Student: What is the target, and where does the binder sit?

Tutor: It is bacterial 3-deoxy-D-manno-octulosonate 8-phosphate phosphatase, KdsC. Our 69-residue minibinder lies against its strands and adjoining loops, beside an arginine-rich helix. Every structure and binding effect here is inferred by computation, not measured.

Student: The target sequence is: MARSSRIAASVAARARKVRLLLVDVDGVLTDGRIYLLSRPDGTALEMKAFSAYDGAGLKLARVAGLRTGLITGRESAATSRRARELDMEFVYQGIADKIVTFRKLVQRAGVEVSEIAYVGDDLPDLPILERVGLAIAVANAVPEVKRQAHYVTRATGGNGAVREVVELILKAQGKWANLLSKARA

The starting binder, our first working design, is: MSEEFEIEGVRLIRDGNPYFKIDAESPETGRKYLYVDAEELSEEDLKRILRVLRANGMIVDEISEVKED

Predicted structure:
């Protein structure tokens, strides 16, 4: 409770309205590192490291009725598998211009921008962060993104930042204590 | 039926599936999951994967073959 009692009232009010959580991948769901292994046949294997803690948080978000999705500029099989494991509703990869895809997503989802939280780390995220009801920057975000954000996480991307955001939203909505009670039953 | 092996101190679980999930810990930032999308990984590929992850400070606990769905 100490952390939630220190959150500005305006951030809590915004978080209460959130129905859809959208996240960037590289630098948000991951720490931005991509592990590459060159094979003798000239192909390469690509790996990304996803936080188990973030994954557990995103599963709890789904249980609580919070819709989830991702928008990323990079195409990656690793991201596809992670998104499927987490049962994300909206998965957009290989996006040259995130704002164009975001507008289509909002229309498909049938939500208002005031009901969306977006988590970003870098300049391509700014057009979305300028529009959403709850703009969030991860601790490792560039200064321009942090200045646009309503909330900056304490955790860095790939290291619990998305879990922190889920907890913020669910606590503001009064849903966190109930989830803990069900887990103990 | 799955089969359990060991390679360079890491459990390898093979189910005949074409995709791999790696369960690892970063001592400072916690448990990580990594995914490798390859139909076949040789023993040498697996050793090189382990070297890369360990060089980046990860403690690899398990590599398992996982189904698409």
């Amino acid at each position: 409770m100490a952390r939630s009692s220190r959150i500005a009232a305006s951030v809590a009010a915004r978080a209460r309205k959130v129905r859809l959580l959208l996240v960037d991948v590289d630098g948000v769901l991951t720490d931005g590192r991509i592990y590459l292994l060159s094979r003798p046949d000239g192909t390469a294997l690509e790996m990304k490291a996803f936080s188990a803690y973030d994954g557990a948080g995103l599963k709890l978000a789904r249980v609580a009725g919070l819709r989830t999705g991702l928008i990323t500029g990079r195409e990656s099989a690793a991201t596809s598998r992670r998104a499927r494991e987490l049962d994300m509703e909206f998965v957009y990869q290989g996006i040259a211009d995130k704002i164009v895809t975001f507008r289509k997503l909002v229309q498909r989802a049938g939500v208002e921008v005031s009901e969306i939280a977006y988590v970003g780390d870098d300049l391509p995220d700014l057009p979305i962060l300028e529009r959403v009801g709850l703009a969030i920057a991860v601790a490792n975000a560039v200064p321009e993104v942090k200045r646009q954000a309503h909330y900056v996480t304490r955790a860095t991307g790939g290291n619990g930042a998305v879990r922190e955001v889920v907890e913020l939203i669910l606590k503001a909505q009064g849903k966190w204590a109930n989830l803990l009670s069900k887990a103990r039953a | 039926m799955s089969e359990e092996f060991e390679i360079e101190g890491v459990r390898l679980i093979r189910d005949g599936n074409p995709y791999f999930k790696i369960d690892a810990e970063s001592p400072e930032t916690g448990r990580k999951y990594l995914y490798v999308d390859a139909e076949e990984l040789s023993e040498e590929d697996l050793k090189r994967i382990l070297r890369v992850l360990r060089a980046n400070g990860m403690i690899v606990d398990e590599i398992s073959e996982v189904k698409e769905d």

What does Lys21Thr/Arg31Phe/Leu34Asp/Leu41Phe do?

Tutor: Lys21 forms a salt bridge with target Glu85, Arg31 pairs backbones with target Ala52, Leu34 rests on target Tyr35, Lys48 and Ala49, and Leu41 is peripheral. Predicted affinity decreases sharply. No reliable pose emerges; putting a charge into Leu34's hydrophobic contact may contribute.

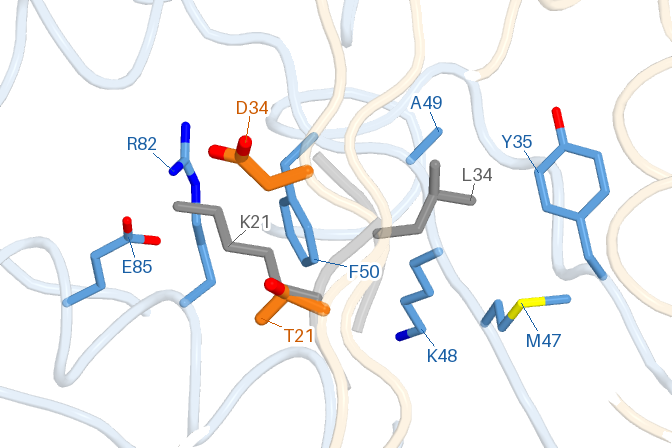
Leu34Asp and Lys21Thr overlaid on the earlier pose near target Tyr35 and Glu85, with old side chains gray, new ones orange and target residues blue. Throughout, dashed lines are the polar contacts of just the one model drawn; a bond that most other predictions lack is treated as absent in the text.

Student: And Tyr19Met/Lys32Gln/Glu39Ser/Asp45Glu?

Tutor: Tyr19 touches target Arg81, Lys32 hydrogen-bonds to target Gly158 and Asn159, Glu39 is free, and Asp45 pairs with target Arg39. This mutant is expected to hurt. Gln32 makes neither hydrogen bond, and bonds elsewhere to target Arg81 and Arg82 vanish, possibly loosening the hold on that helix.

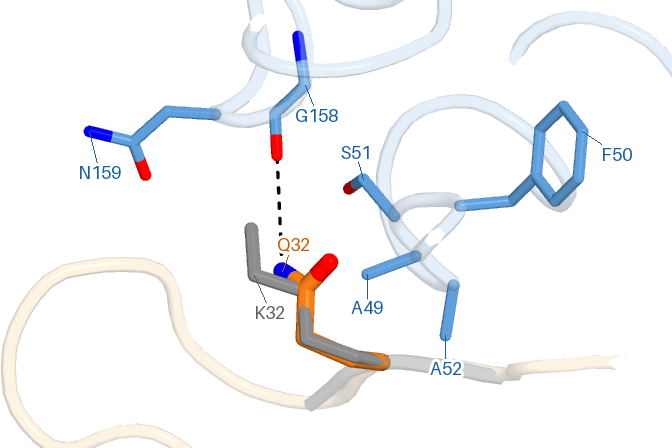
Lys32Gln near target Ala49, Gly158 and Asn159.

Student: What about Arg51Glu/Met58Phe?

Tutor: Arg51 has no steady partner, while Met58 leans on target Tyr35. Predicted affinity is essentially unchanged, so neither is kept. Phe58 also reaches target Ala49, but binder Val52 and Leu53 leave target Tyr35, perhaps cancelling the gain.

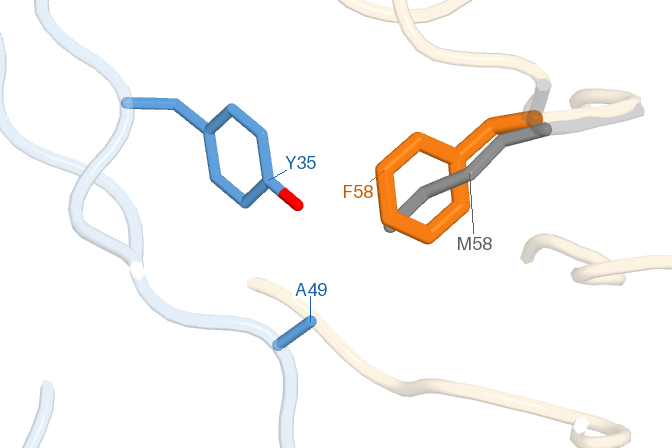
Met58Phe beside target Tyr35 and Ala49.

Student: Tyr33Pro/Glu40Leu/Leu53Met/Glu68Gln?

Tutor: Tyr33 pairs backbones with target Phe50; the others contact target Arg39, Tyr35 and Arg81/Arg84, respectively. Predicted affinity is far lower, with no dependable pose. Proline lacks an amide hydrogen and probably disrupts the strand pairing.

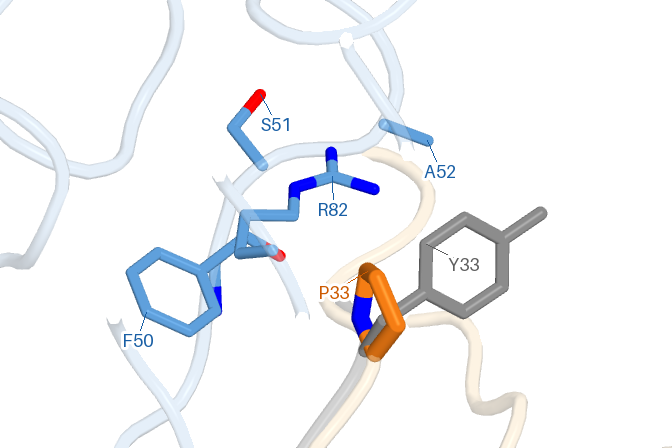
Tyr33Pro near target Phe50 and Ala52.

Student: How does Thr29Arg/Lys32Gln/Glu40Asp/Asp45Glu fare?

Tutor: Thr29 and Lys32 hydrogen-bond to target Asn159, and both acids contact target Arg39. Predicted affinity increases, making this the working design. Arg29 gains a salt bridge to target Asp31, despite nearby target Arg33, and Asp40 gains one to target Arg39. These plausibly help, though no replacement is isolated.

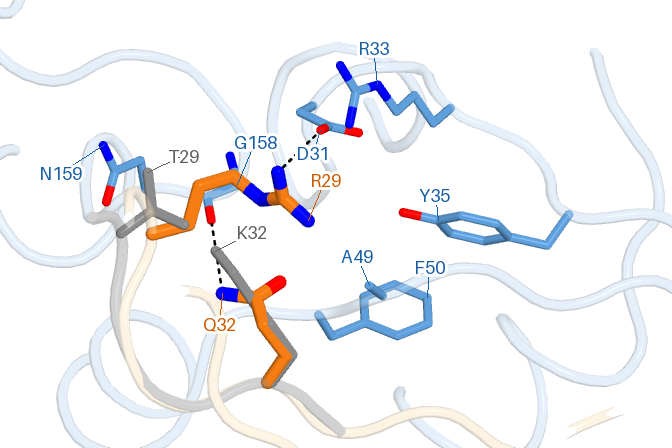
Lys32Gln and Thr29Arg near target Asp31, Gly158 and Asn159.

Student: And Pro18Leu/Tyr35Arg/Glu45Ala/Met58Gln?

Tutor: Binder Tyr35 nestles against target Phe50, Ala78 and Arg81, hydrogen-bonding to target Arg82 and Glu85. Pro18 grazes target Arg81, Glu45 pairs with target Arg39, and Met58 touches target Tyr35. The mutant is predicted to impair binding severely. No convincing pose remains; arginine may be repelled by the target's arginines.

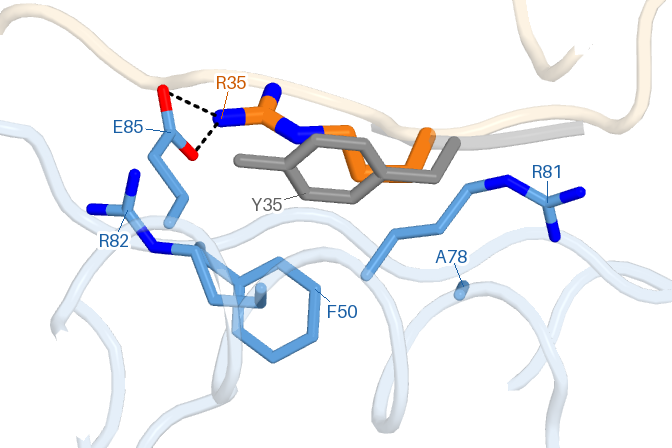
Tyr35Arg among target Phe50, Arg81 and Arg82.

Student: Gln32Phe/Asp40Gln?

Tutor: Gln32 bonds to the backbone of target Gly158, and Asp40 pairs with target Arg39. Predicted affinity decreases greatly. The pose is uncertain, but phenylalanine's side chain cannot supply that hydrogen bond, nor glutamine that salt bridge.

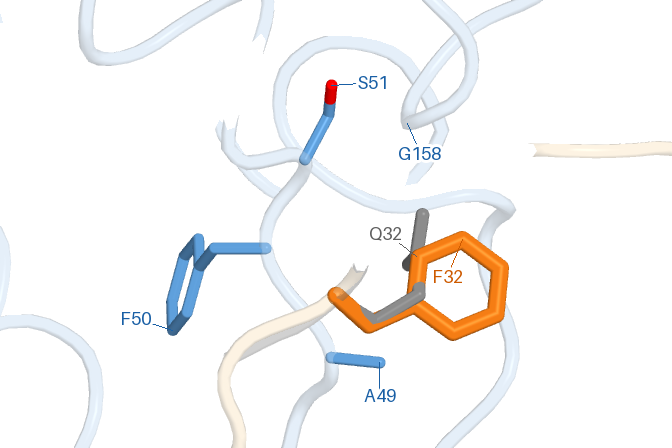
Gln32Phe near target Ala49 and Gly158.

Student: What of Gln32Lys/Asp40Thr/Val52Ala/Glu68Thr?

Tutor: Besides those same two contacts, Val52 grazes target Tyr35 and Leu37, and Glu68 pairs with target Arg81 and Arg84. This is expected to hurt badly. Lys32 regains target Asn159, but losing both acids' salt bridges probably outweighs that.

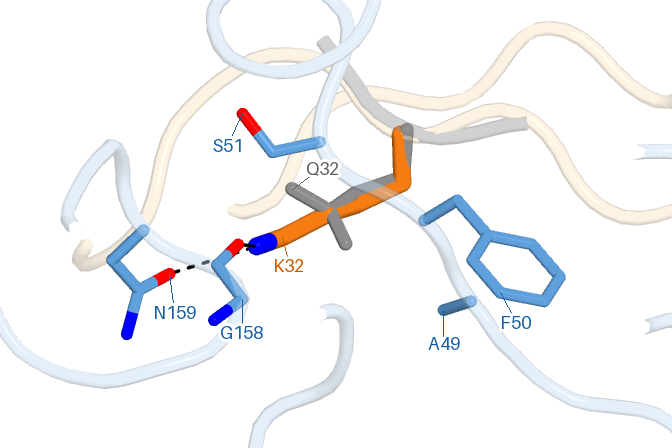
Gln32Lys beside target Gly158 and Asn159.

Student: Tyr19Leu/Arg29Gly/Asp40Gln/Ile49Leu?

Tutor: The old residues contact target Arg81, Asp31, Arg39 and Leu37/Met47, respectively. Predicted affinity is much lower. Salt bridges from binder positions 29, 37 and 40 disappear, a likely cause, and Leu49 keeps only target Met47.

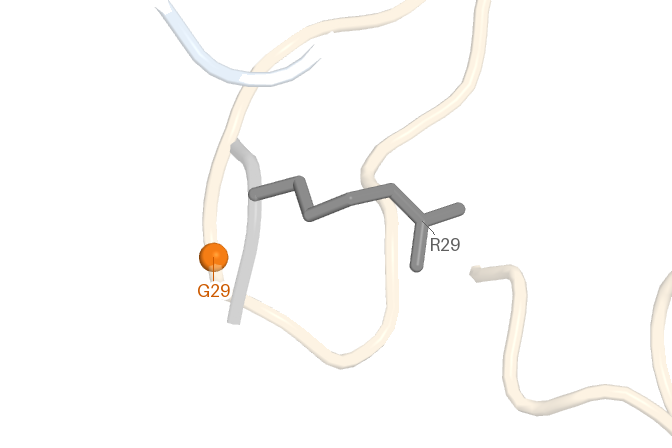
Arg29Gly, with the old binder overlaid on the new pose and no target residue close enough to draw.

Student: And Ser2Val/Leu12Val/Lys47Arg/Met58Phe?

Tutor: Only Met58 touches the target, at its Tyr35. The mutant is predicted to improve binding and becomes the working design. Phe58 spans target Tyr35 and Ala49, although Asp40's salt bridge goes. The ring may help, but it brought no net gain alongside Arg51Glu, so the noncontacting replacements may matter too.

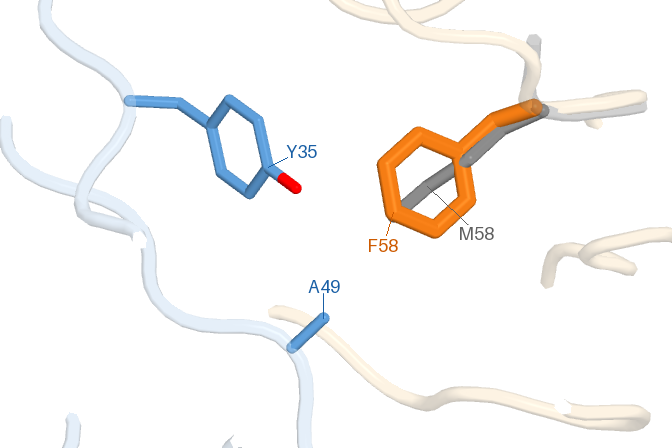
Met58Phe with target Tyr35 and Ala49.

Student: Tyr19Gln/Arg31Leu/Tyr33Trp/Asn56Ile?

Tutor: Tyr19 lies against target Arg81, Arg31 and Tyr33 against target Ala52, and Asn56 against target Tyr35. Predicted affinity decreases steeply. Backbone pairing survives, but Gln19 and Leu31 lose packing. Trp33 reaches target Arg82, perhaps explaining why binder Tyr35 loses its hydrogen bond there.

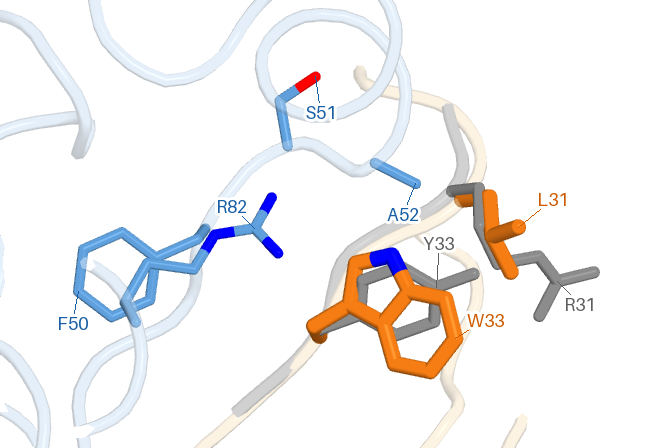
Tyr33Trp and Arg31Leu near target Phe50, Ala52 and Arg82.

Student: What happens with Leu34Glu/Leu41Trp?

Tutor: Leu34 sits among target Tyr35, Met47, Lys48 and Ala49; Leu41 skims target Arg39 and Leu45. Predicted affinity is far lower. Glu34 retains only target Ala49, and Trp41 has no steady contact. As with aspartate, charge seems unsuited to this patch, though both mutants also replace Leu41.

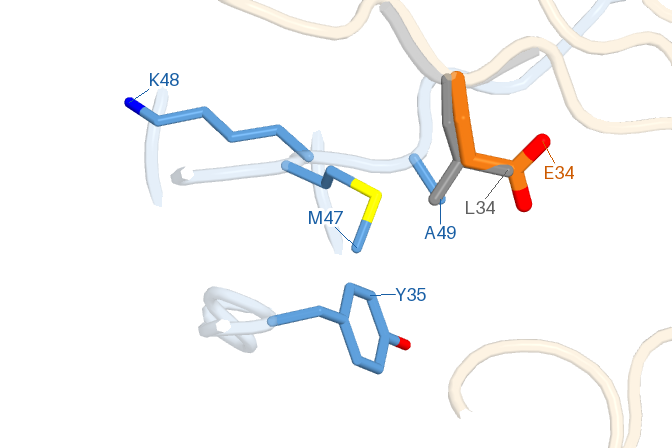
Leu34Glu near target Tyr35, Met47 and Ala49.

Student: Glu28Leu/Arg29Trp?

Tutor: Glu28 brushes target Asn159, and Arg29 pairs with target Asp31. These replacements are expected to hurt. Trp29 keeps only target Asn159, suggesting that the salt bridge matters.

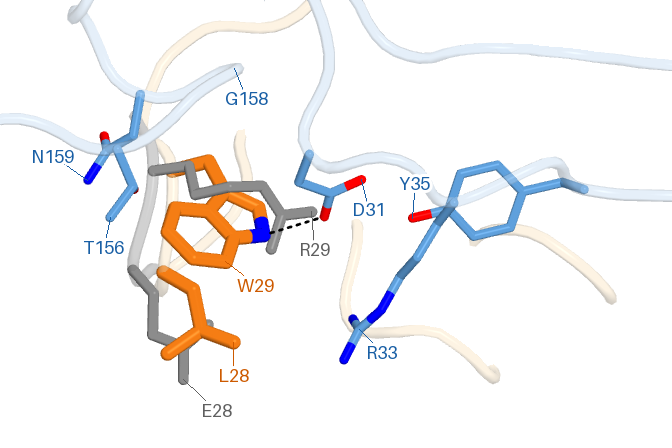
Arg29Trp and Glu28Leu near target Asp31 and Asn159.

Student: And Val52Leu/Glu65Ser?

Tutor: Val52 touches target Tyr35; Glu65 has no steady partner. Predicted affinity is higher, and both replacements enter the working design. Leu52 only grazes target Tyr35, Leu36 and Met47, and Ser65 stays free, so the contacts do not explain the gain.

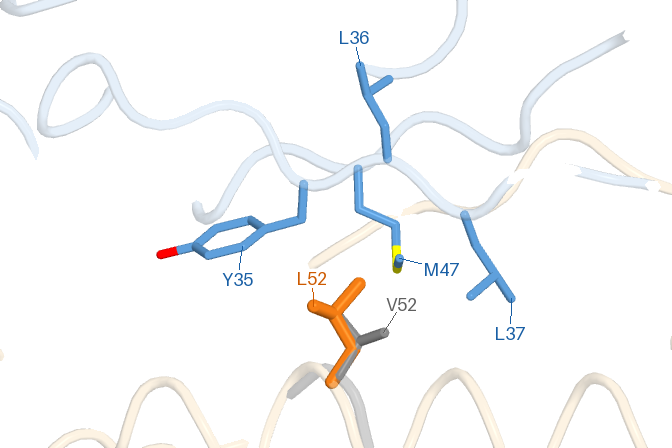
Val52Leu near target Tyr35, Leu36 and Met47.

Student: Gln32Gly/Leu34Phe/Asp37Ser/Asp40Glu?

Tutor: Gln32 bonds to target Gly158, Leu34 fills its hydrophobic patch, Asp37 pairs with target Arg81, and Asp40 brushes target Arg39. This is predicted to impair binding greatly. Phe34 keeps leucine's partners, but binder Phe58 leaves target Tyr35, possibly through crowding. Gly32 and Ser37 also lose their predecessors' bonds.

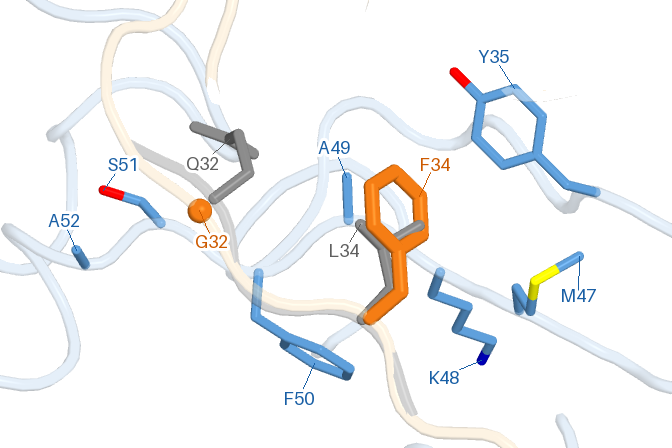
Leu34Phe and Gln32Gly near target Tyr35, Met47 and Ala49.

Student: How about Val36Leu/Asp37Ala/Arg48Gln/Asp69Asn?

Tutor: Val36 touches target Leu45 and Met47; the others bond to target Arg81, Ser38 and Arg84, respectively. Predicted affinity holds about level, and the working design stays. Those three bonds go, and Leu36 keeps only target Met47. New contacts elsewhere with target Arg39 and Tyr35 may compensate.

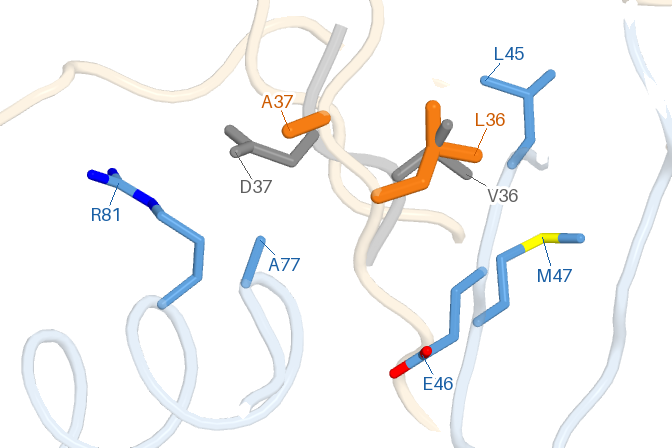
Val36Leu and Asp37Ala near target Leu45, Met47 and Arg81.

Student: Arg31Tyr/Leu34Val/Tyr35Gln/Phe58His?

Tutor: Arg31 pairs with target Ala52, Leu34 and Phe58 cover target Tyr35, and binder Tyr35 lies against the target helix. Predicted affinity decreases markedly. Tyr31 keeps the pairing and His58 hydrogen-bonds to target Tyr35, but Val34 loses that ring and Gln35 loses target Ala78 and Arg82. Reduced packing is a likely cause.

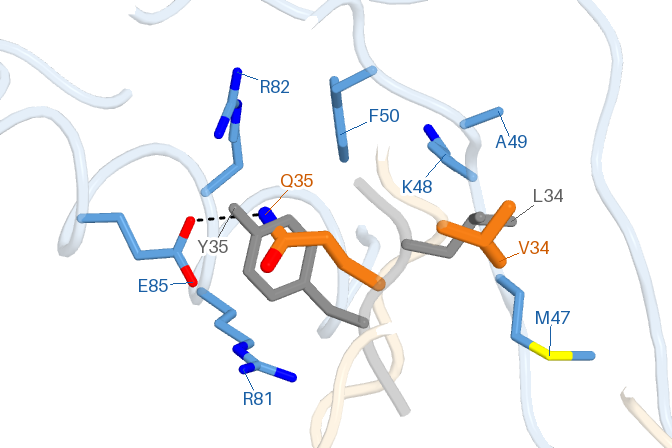
Tyr35Gln and Leu34Val near target Met47, Phe50 and Arg82.

Student: And Leu46Ile/Asp69Asn?

Tutor: Leu46 makes no steady contact, while Asp69's backbone bonds to target Arg84. Predicted affinity scarcely changes, and neither is kept. That bond disappears, perhaps offset by packing gained elsewhere on target Leu37 and Tyr35.

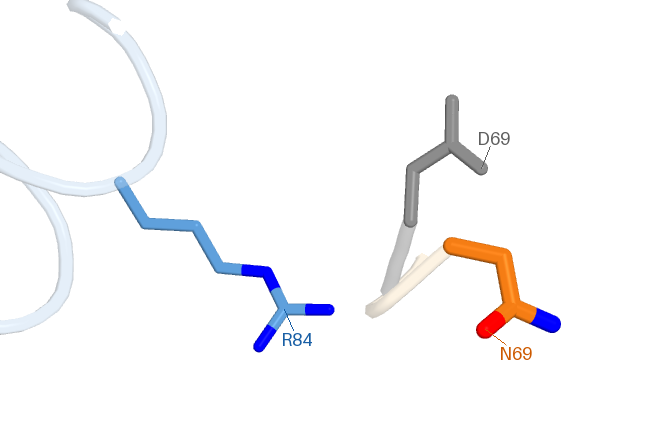
Asp69Asn near target Arg84.

Student: Which design is best overall?

Tutor: The working design, carrying Ser2Val/Leu12Val/Thr29Arg/Lys32Gln/Glu40Asp/Asp45Glu/Lys47Arg/Val52Leu/Met58Phe/Glu65Ser. Its predicted affinity is far higher than the starting binder's, and its interface is confidently modelled.

Its sequence is: MVEEFEIEGVRVIRDGNPYFKIDAESPERGRQYLYVDAEDLSEEELRRILRLLRANGFIVDEISSVKED

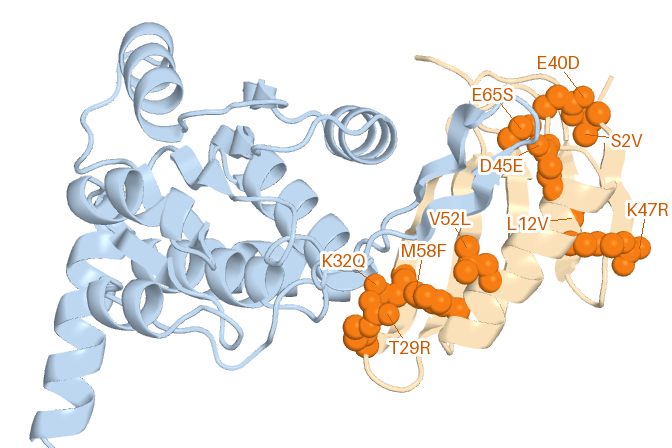
The final complex, with the target pale blue, the binder pale orange and replaced side chains as orange spheres.

Student: What does this target want from a binder?

Tutor: The predictions favor a strand whose positions 31 and 33 pair backbones with target Ala52 and Phe50. It continues with leucine at 34 against target Tyr35 and Met47, then tyrosine at 35, offering a ring and hydrogen bonds to the target helix. Phe58 extends the hydrophobic cover.

Around that core, they favor Arg29 facing target Asp31, a hydrogen-bond donor at 32, and acids facing the target's arginines, though Asp37 appears dispensable. Since replacements come in groups, individual roles remain inferences, but the predictions argue against proline or glycine in the strand, charge at 34, losing the ring at 35, and removing several salt bridges together.